# An antibody interface with a Methanoregula cofactor protein

The target was a protein annotated as dinitrogenase iron-molybdenum cofactor, from an unclassified Methanoregula, and may represent a single domain. Its binding site spanned strands and neighbouring loops and helices. All structures and binding outcomes described here came from computation, and none was measured.

Target sequence: MKICITARGKTLDSAFERHFARTPFFIFYDTETRKSEAILNGFVISDTRIGQNAVRLLKNNGLDAVITGEIGENARALLTGANIALHLFSDTGTIRQVISEYLKSQEQNALSGTARPT

Starting antibody Fv: VH: QVQLVQSGAEVKKPGASVKVSCKASGYTSNAANINWMRQAPGQGLEWMGWIFPLNGEATYADKFQGRVTFTLDTSISTAYMELSRLRSDDTAVYYCARWSLRLNEPDYDKWGQGTLVTVSS VL: DVVMTQSPLSLPVTLGQPASISCRSSQSVGDDAGVNYLHWYLQKPGQSPQLLIYLGSDRAWGVPDRFSGSGSGTDFTLKISRVEAEDVGVYYCMQTLQLPFTFGQGTKLEIK

The predicted pose of the binder on its target:
């Protein structure tokens, strides 16, 4: 599966960024290949539609889920409409730690019989 | 590889308009913007604004607001810059540049060859 | 507008010697995450500008490791550890934190 994590830097050792629309980077991570890619959230802070444009970018890249800390109602609705799952992370840590916690929570759901049908 | 090919040099009179084209070729990602810059003879670089192909939205530097328009024709992979009410101090080489948001791409910063626009009476 | 000030404006260098170019901004070009939206370009004679360094210190693809960028906030430096003949041209810093994006005046590097 492909997941997106809001980040303060370009690598898996970078700090997690809790703000969805104003994050400087999105880290795309493929859980099967364990490959990552850093995406700059624009070269400049846009005056309008920051959240809408972020969701367009994520939709065009085939993401299954987003891990972030805070997200506005409009962006959340757009993620839902794009069939992109939202996982809220309320702690601090590196991108690597956030991915590890997310995958552990997904494994726990599968063991309890709450795994999604494909 | 990504290439940006601009239209040829133009000579204009004050008060006229000019429209410069910028055609992209090769493989390009859709996670990029098209910027426009200019450089007066013997002078430095000046950013004029950009347009996002993803949503077709343009942003203009305040200095050019009201005189410049950026457009796209996605059917032919071409961006346009139109500058109106030309003055002699608009004489410059005009550049388009594609700036990718994907930081791991080898071609994430590509510039056209430039277009000389001369405004003289 | 964020004013970008380069020094020196003219930089004659002997081949094989180091070179250093300073760029100072009138206000910070770093965001709350500590990302520096400061980039370095080289315009070789008769050519379009080409990216050397992005985000303060990251080398663009294919740029030799003799080029390095450092600094944060308002003060940035481009260093060339050993100048080669192909390094001749005009160097520009550029910020992309605030609209409008702005360039420094340029530093002309030439061989003595």
């Amino acid at each position: 599966m492909k997941i997106c994590i809001t980040a303060r830097g370009k690598t898996l050792d970078s700090a997690f960024e809790r703000h969805f629309a104003r994050t400087p980077f999105f880290i795309f991570y493929d859980t099967e290949t364990r490959k990552s890619e850093a995406i700059l959230n624009g070269f400049v802070i846009s005056d309008t539609r920051i959240g809408q444009n972020a969701v367009r970018l994520l939709k065009n890249n085939g993401l299954d889920a987003v891990i972030t800390g805070e997200i506005g109602e409009n962006a959340r609705a757009l993620l839902t409409g794009a069939n992109i799952a939202l996982h809220l992370f309320s702690d601090t840590g590196t991108i690597r730690q956030v991915i590890s916690e997310y995958l552990k929570s997904q494994e726990q759901n599968a063991l309890s019989g709450t795994a999604r049908p494909t | 590889q990504v290439q940006l090919v601009q239209s040829g040099a133009e000579v204009k009179k004050p008060g006229a308009s000019v429209k410069v084209s910028c055609k992209a070729s090769g493989y390009t990602s859709n996670a990029a913007n098209i910027n426009w810059m200019r450089q007066a003879p013997g002078q430095g670089l000046e950013w004029m604004g950009w347009i996002f192909p993803l949503n077709g939205e343009a942003t203009y530097a305040d200095k050019f607001q009201g005189r410049v328009t950026f457009t796209l024709d996605t059917s032919i992979s071409t961006a346009y810059m139109e500058l109106s009410r030309l003055r002699s101090d608009d004489t410059a080489v005009y550049y388009c540049a594609r700036w990718s948001l994907r930081l791991n791409e080898p071609d994430y910063d590509k510039w056209g060859q430039g277009t000389l626009v001369t405004v003289s009476s | 507008d964020v004013v970008m000030t380069q020094s020196p404006l003219s930089l004659p260098v002997t081949l094989g010697q180091p070179a250093s170019i300073s760029c100072r901004s009138s206000q910070s070009v770093g965001d709350d995450a500590g990302v520096n939206y400061l980039h370095w370009y080289l315009q070789k004679p008769g050519q379009s500008p080409q990216l050397l360094i992005y985000l303060g210190s990251d080398r663009a693809w294919g740029v030799p490791d003799r080029f390095s960028g450092s600094g944060s906030g308002t003060d940035f430096t481009l260093k060339i550890s050993r100048v080669e003949a192909e390094d001749v041209g005009v160097y520009y810093c550029m910020q992309t934190l605030q609209l409008p994006f702005t360039f420094g005046q340029g530093t002309k590097l030439e061989i003595k």

Residues were numbered sequentially along each chain. Initially, heavy CDR-H3 paired with the backbone of target A38 and L40, CDR-H2 met the region around target R49 and R56, and the light chain covered target R8, K10, P24 and F25. Each design was compared with its parent sequence, the best obtained up to that point.

## The central strand and its flanks

The first design combined heavy N104Q, at a residue grazing target S36 to A38, with light D58G, at one salt-bridged to target K10. With these mutations, the binder was predicted to hold the target far less firmly. No reliable pose emerged, and although losing the salt bridge was a plausible cause, neither mutation was tested alone.

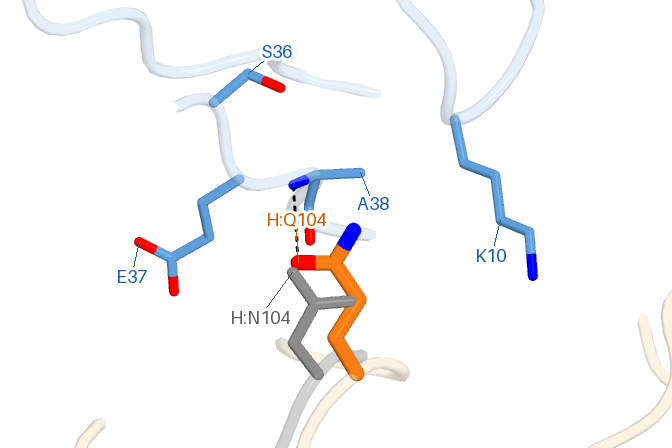
Heavy N104Q is shown near target K10 and S36 to A38, with the old side chain gray, the new one orange and target residues blue. Dashes in these pictures mark polar contacts in a single prediction; some don't hold up in repeat predictions, and the text doesn't count them.

Heavy N30T and L101M altered a residue brushing target N60 and one backbone-bonded to target L40, respectively. Predicted engagement intensified, and both mutations entered the parent sequence. Heavy T30 remained peripheral, whereas M101 kept the hydrogen bond and packed along target I39 to F43. The longer, flexible methionine probably followed this surface better, though a contribution from the threonine could not be excluded.

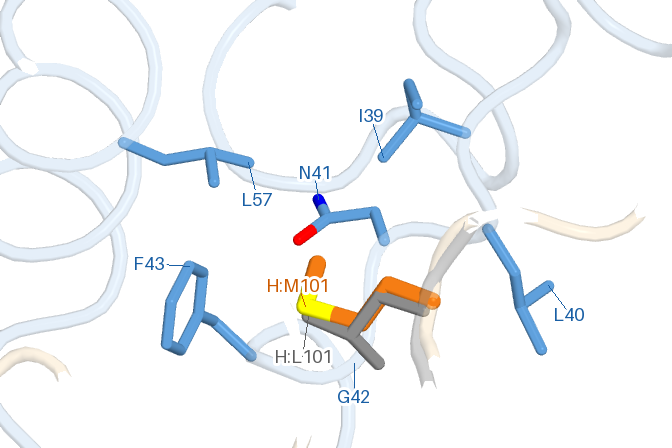
Heavy L101M is shown beside target I39 to F43 and L57.

Light G30V changed a CDR-L1 residue with no persistent target contact. Predicted affinity was essentially unaltered, and the parent was retained. Valine likewise found no steady partner.

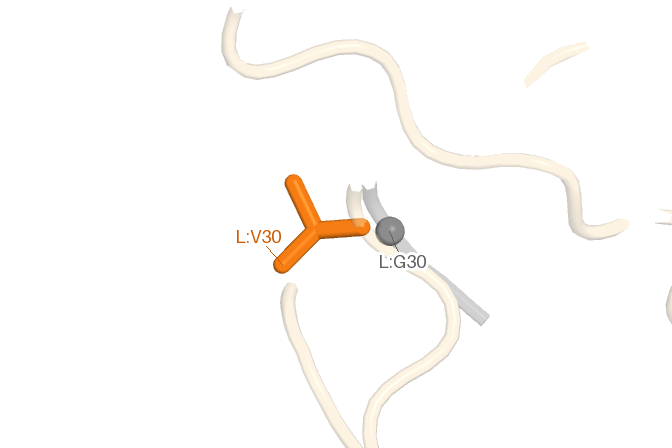
Light G30V is shown with no target residue close enough to draw.

Heavy N55D and light L55M replaced a hydrogen-bond partner of target N53 and a leucine resting on target F25. The binder was expected to hold the target much more weakly. It could not be placed confidently, so a disrupted hydrogen bond and poorer packing both remained possible explanations.

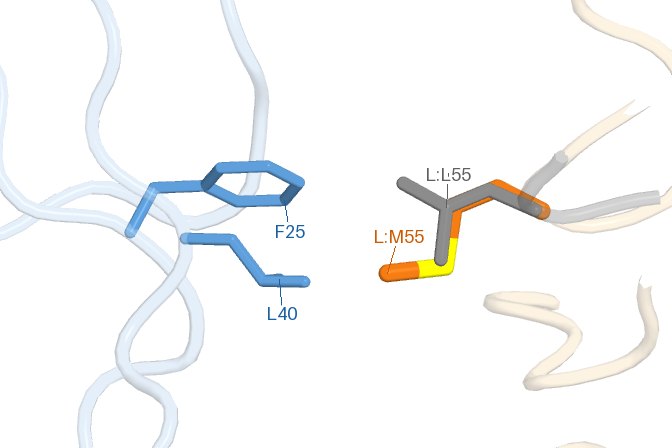
Light L55M is overlaid on the parent pose near target F25 and L40.

## CDR-L3 and the strand edge

Light L99R replaced a leucine that only skimmed target I45. Modelled engagement strengthened, and the mutation was carried forward. Arginine packed against target I45 and formed a salt bridge with D47, suggesting that its long stem and polar tip both suited this edge.

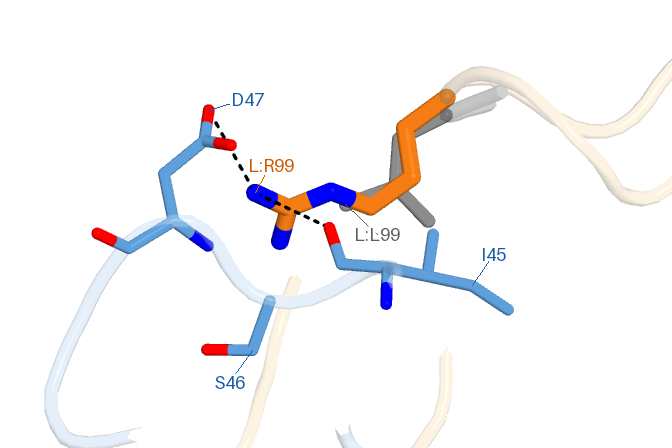
Light L99R is shown beside target I45, S46 and D47.

Light D58N and F101L altered the salt bridge to target K10 and a ring packed against target I45. Predicted affinity was severely compromised. Light N58 still hydrogen-bonded to the lysine and light L101 still met the isoleucine, but heavy L103 lost its packing against target K10, as did light V35 against target F25. Neutralising the aspartate may have loosened this patch.

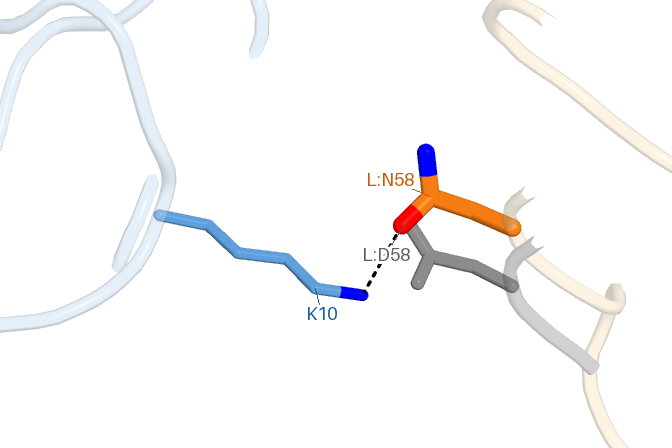
Light D58N is shown with target K10.

Heavy N104S shortened a residue lying against target E37. In the model, the binder held the target about as firmly, leaving the parent unchanged. Serine kept that contact and added a hydrogen bond to the glutamate, perhaps gaining little over bonding to water.

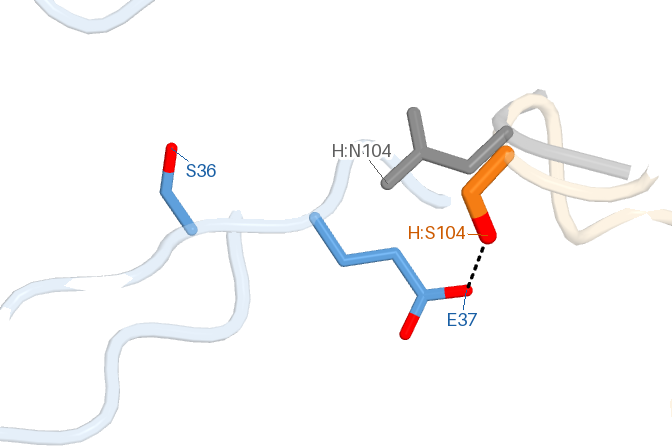
Heavy N104S is shown near target S36 and E37.

Light L97R was next paired with light F101L; the original leucine grazed target I45, while the phenylalanine packed against it. Computed engagement intensified, and both mutations joined the parent sequence. Both new residues only brushed target I45, so the contacts did not explain the gain. The tolerance of F101L here did, however, point towards light D58N as the earlier liability.

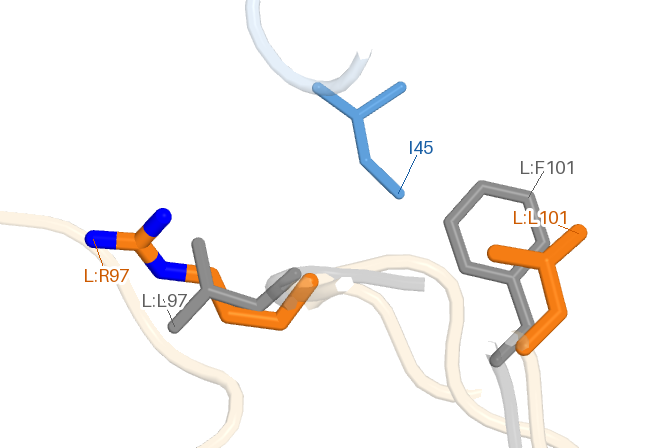
Light F101L and L97R are shown with target I45.

Heavy M101W and light R99M replaced the methionine along the target strand and the arginine, which by then hydrogen-bonded to the backbone of target I45 and S46. Predicted affinity was compromised. Tryptophan kept the backbone bond and reached target G42 and L57 but left I39 and N41. Light M99 retained only packing against target I45, and heavy W50 lost contact with target S46. Either the lost hydrogen bonds or the bulky ring could have been responsible.

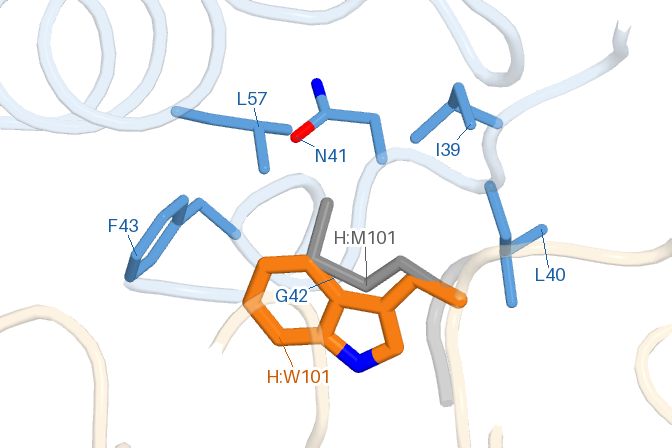
Heavy M101W is shown beside target I39 to F43 and L57.

## The heavy loops between helix and strand

Heavy L54F and L103N changed two leucines, the first lying against target F43 and R56, the second against target K10, F25 and L40 while backbone-bonded to A38. The binder was predicted to hold the target far less firmly. No dependable pose was obtained; crowding by the ring or a polar amide in a largely hydrophobic patch might have accounted for the loss.

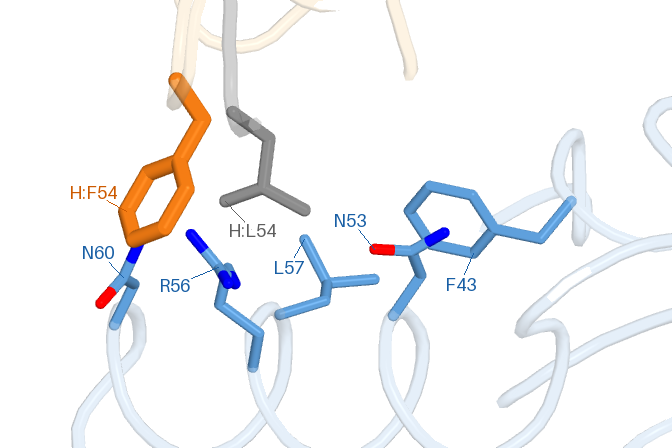
Heavy L54F is overlaid on the parent pose near target F43, R56 and N60.

Heavy R102F accompanied light Y54H. The arginine had contacted target I39, salt-bridged E37 and hydrogen-bonded to N61, while the framework tyrosine bonded to target K10. Predicted engagement remained roughly steady, and neither mutation was kept. Phenylalanine packed against target F28, E37 and I39, and histidine merely grazed target L40. New hydrophobic contact may have offset the lost polar bonds.

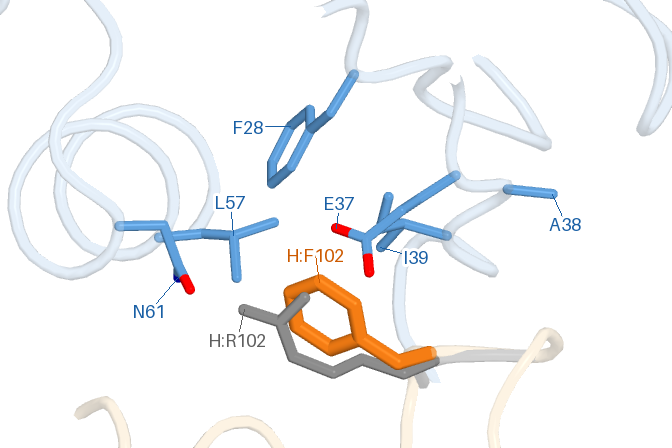
Heavy R102F is shown with target F28, E37, I39 and N61.

Heavy L54I rearranged the side chain contacting target F43 and R56. Computed affinity was about the same, so the parent stood. Isoleucine kept both contacts, added a backbone hydrogen bond to target R56 and, along with heavy M101, reached target L57. A similarly sized aliphatic residue apparently served equally well.

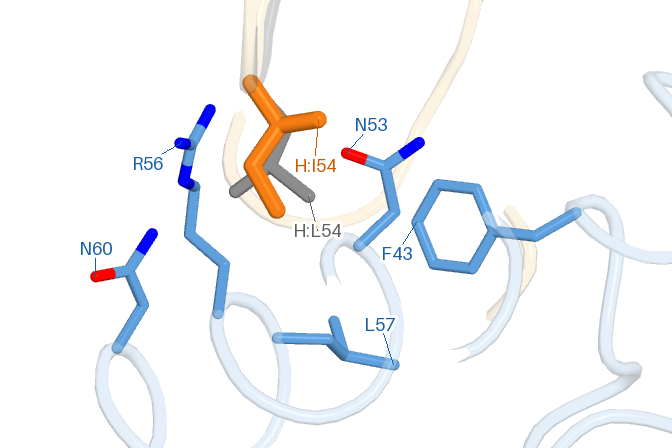
Heavy L54I is shown near target F43, R56 and L57.

## The CDR-L1 rim and heavy-chain contacts

Light A33W and R97M replaced an alanine against target R8 and an arginine skimming target I45. The modelled binder held the target much less firmly. Tryptophan contacted target R8 and P24, methionine stayed marginal, and heavy L54 gained target N60. However, light D32 lost its backbone hydrogen bond to target R8, and light V35 lost target P24. The ring may have displaced CDR-L1, although removing the arginine could also have mattered.

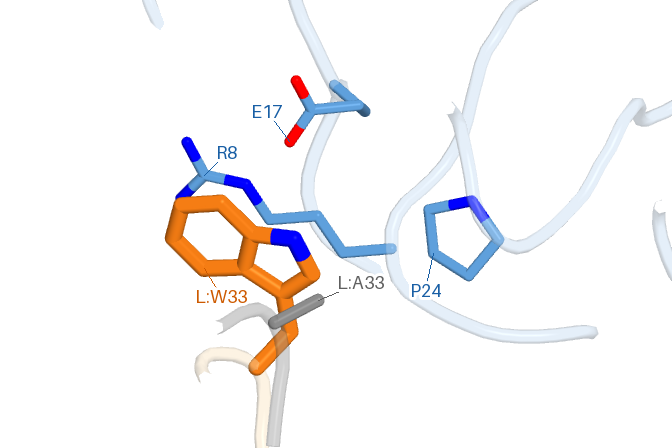
Light A33W is shown beside target R8, E17 and P24.

Heavy N104S was tested again in the current parent, where asparagine touched target E37 and bonded to the S36 backbone. Expected engagement remained steady, and the mutation was not adopted. Serine bonded to target E37 instead, apparently an even exchange, while light R99 lost its packing against target S46.

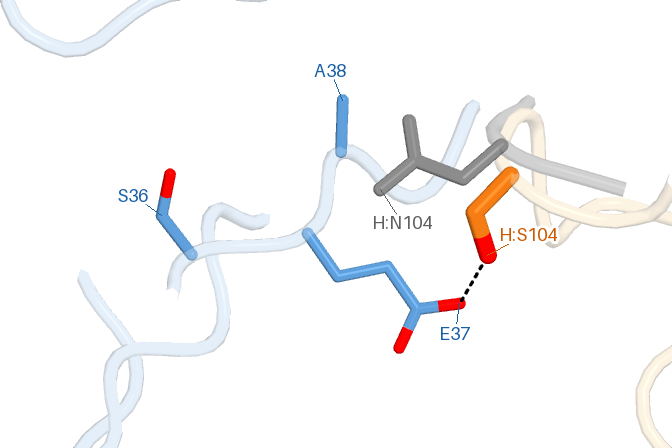
Heavy N104S is shown with target S36, E37 and A38.

Heavy L54E and M101K replaced the leucine against target F43 and R56 and the methionine spanning target I39, L40, N41 and F43. Predicted affinity fell sharply. Glutamate scarcely reached target R56, and lysine kept only the backbone bond. Despite some new contacts elsewhere, heavy W50, F52 and N55 lost their interactions with target S46, F43 and N53, respectively. Charged groups, which are costly to strip of water, probably suited this hydrophobic surface poorly.

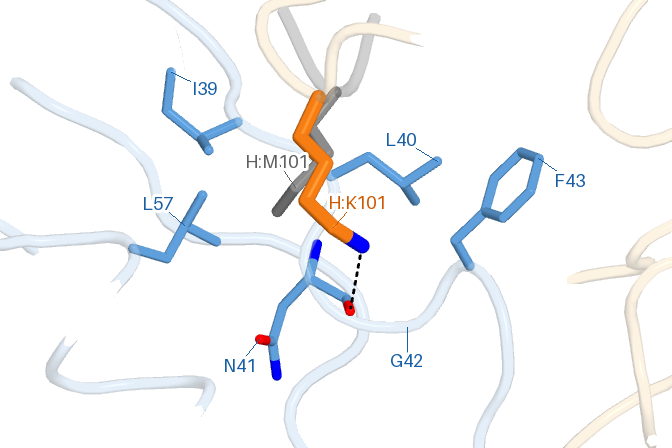
Heavy M101K is shown beside target I39 to F43 and L57.

Heavy N104W and light A33Y enlarged the asparagine contacting target S36 and E37 and the alanine against target R8. The binder was predicted to hold the target less firmly. Tryptophan packed against target K10, E37 and A38 and bonded to the A38 backbone, while tyrosine met target R8 and P24 and bonded to E17. Heavy L103 meanwhile lost its packing against target K10 and F25 and its bond to A38, suggesting that the new contacts displaced more useful ones.

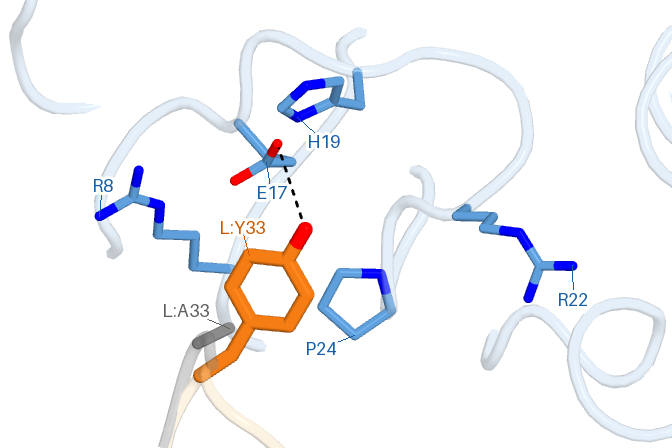
Light A33Y is shown near target R8, E17 and P24.

Heavy F52V and light A33D altered residues resting against target F43 and R8, respectively. Predicted engagement faded markedly. Without a trustworthy pose, the loss of aromatic packing could not be distinguished from the cost of a new charge in CDR-L1.

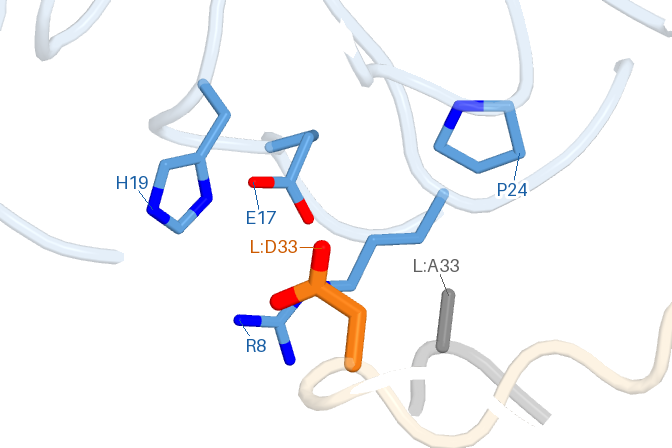
Light A33D is shown with target R8, E17, H19 and P24.

## The interface as a whole

The best design carried heavy N30T and L101M with light L97R, L99R and F101L. It had a confidently modelled interface and was predicted to bind far better than the starting antibody.

Final sequence: VH: QVQLVQSGAEVKKPGASVKVSCKASGYTSTAANINWMRQAPGQGLEWMGWIFPLNGEATYADKFQGRVTFTLDTSISTAYMELSRLRSDDTAVYYCARWSMRLNEPDYDKWGQGTLVTVSS VL: DVVMTQSPLSLPVTLGQPASISCRSSQSVGDDAGVNYLHWYLQKPGQSPQLLIYLGSDRAWGVPDRFSGSGSGTDFTLKISRVEAEDVGVYYCMQTRQRPLTFGQGTKLEIK

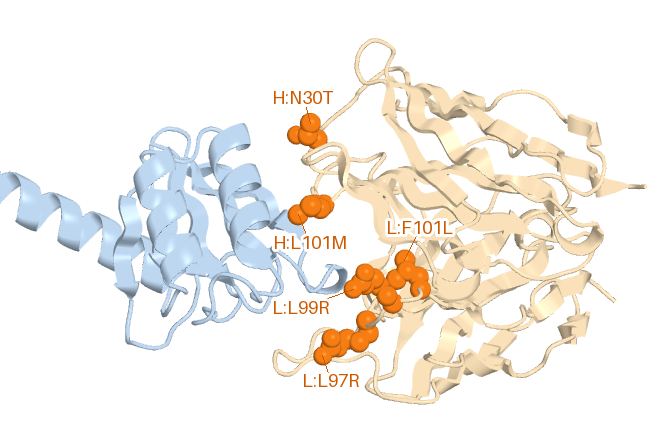
The final complex is shown with the target pale blue, the binder pale orange and side chains differing from the start as orange spheres.

The predictions favoured a CDR-H3 paired with the backbone of target A38 and L40, with flexible, nonpolar methionine at heavy 101 and leucine at heavy 103. Target F43 appeared best served by an aromatic residue at heavy 52 and leucine or isoleucine at heavy 54. Around this core, the favoured arrangement placed an acid at light 58 against target K10, an amide at heavy 55 against target N53, and arginine at light 99 beside target I45 to D47, the only gain traced to a single mutation. Light R97 and L101 were favoured as a pair, for unclear reasons.

Heavy 102 and light 30 and 54 tolerated the substitutions tried, and heavy 104 accepted serine. The predictions argued against charged or polar replacements in the hydrophobic core, neutralising light D58, and enlarging light A33 or heavy N104, although each of these cautions rested on paired mutations.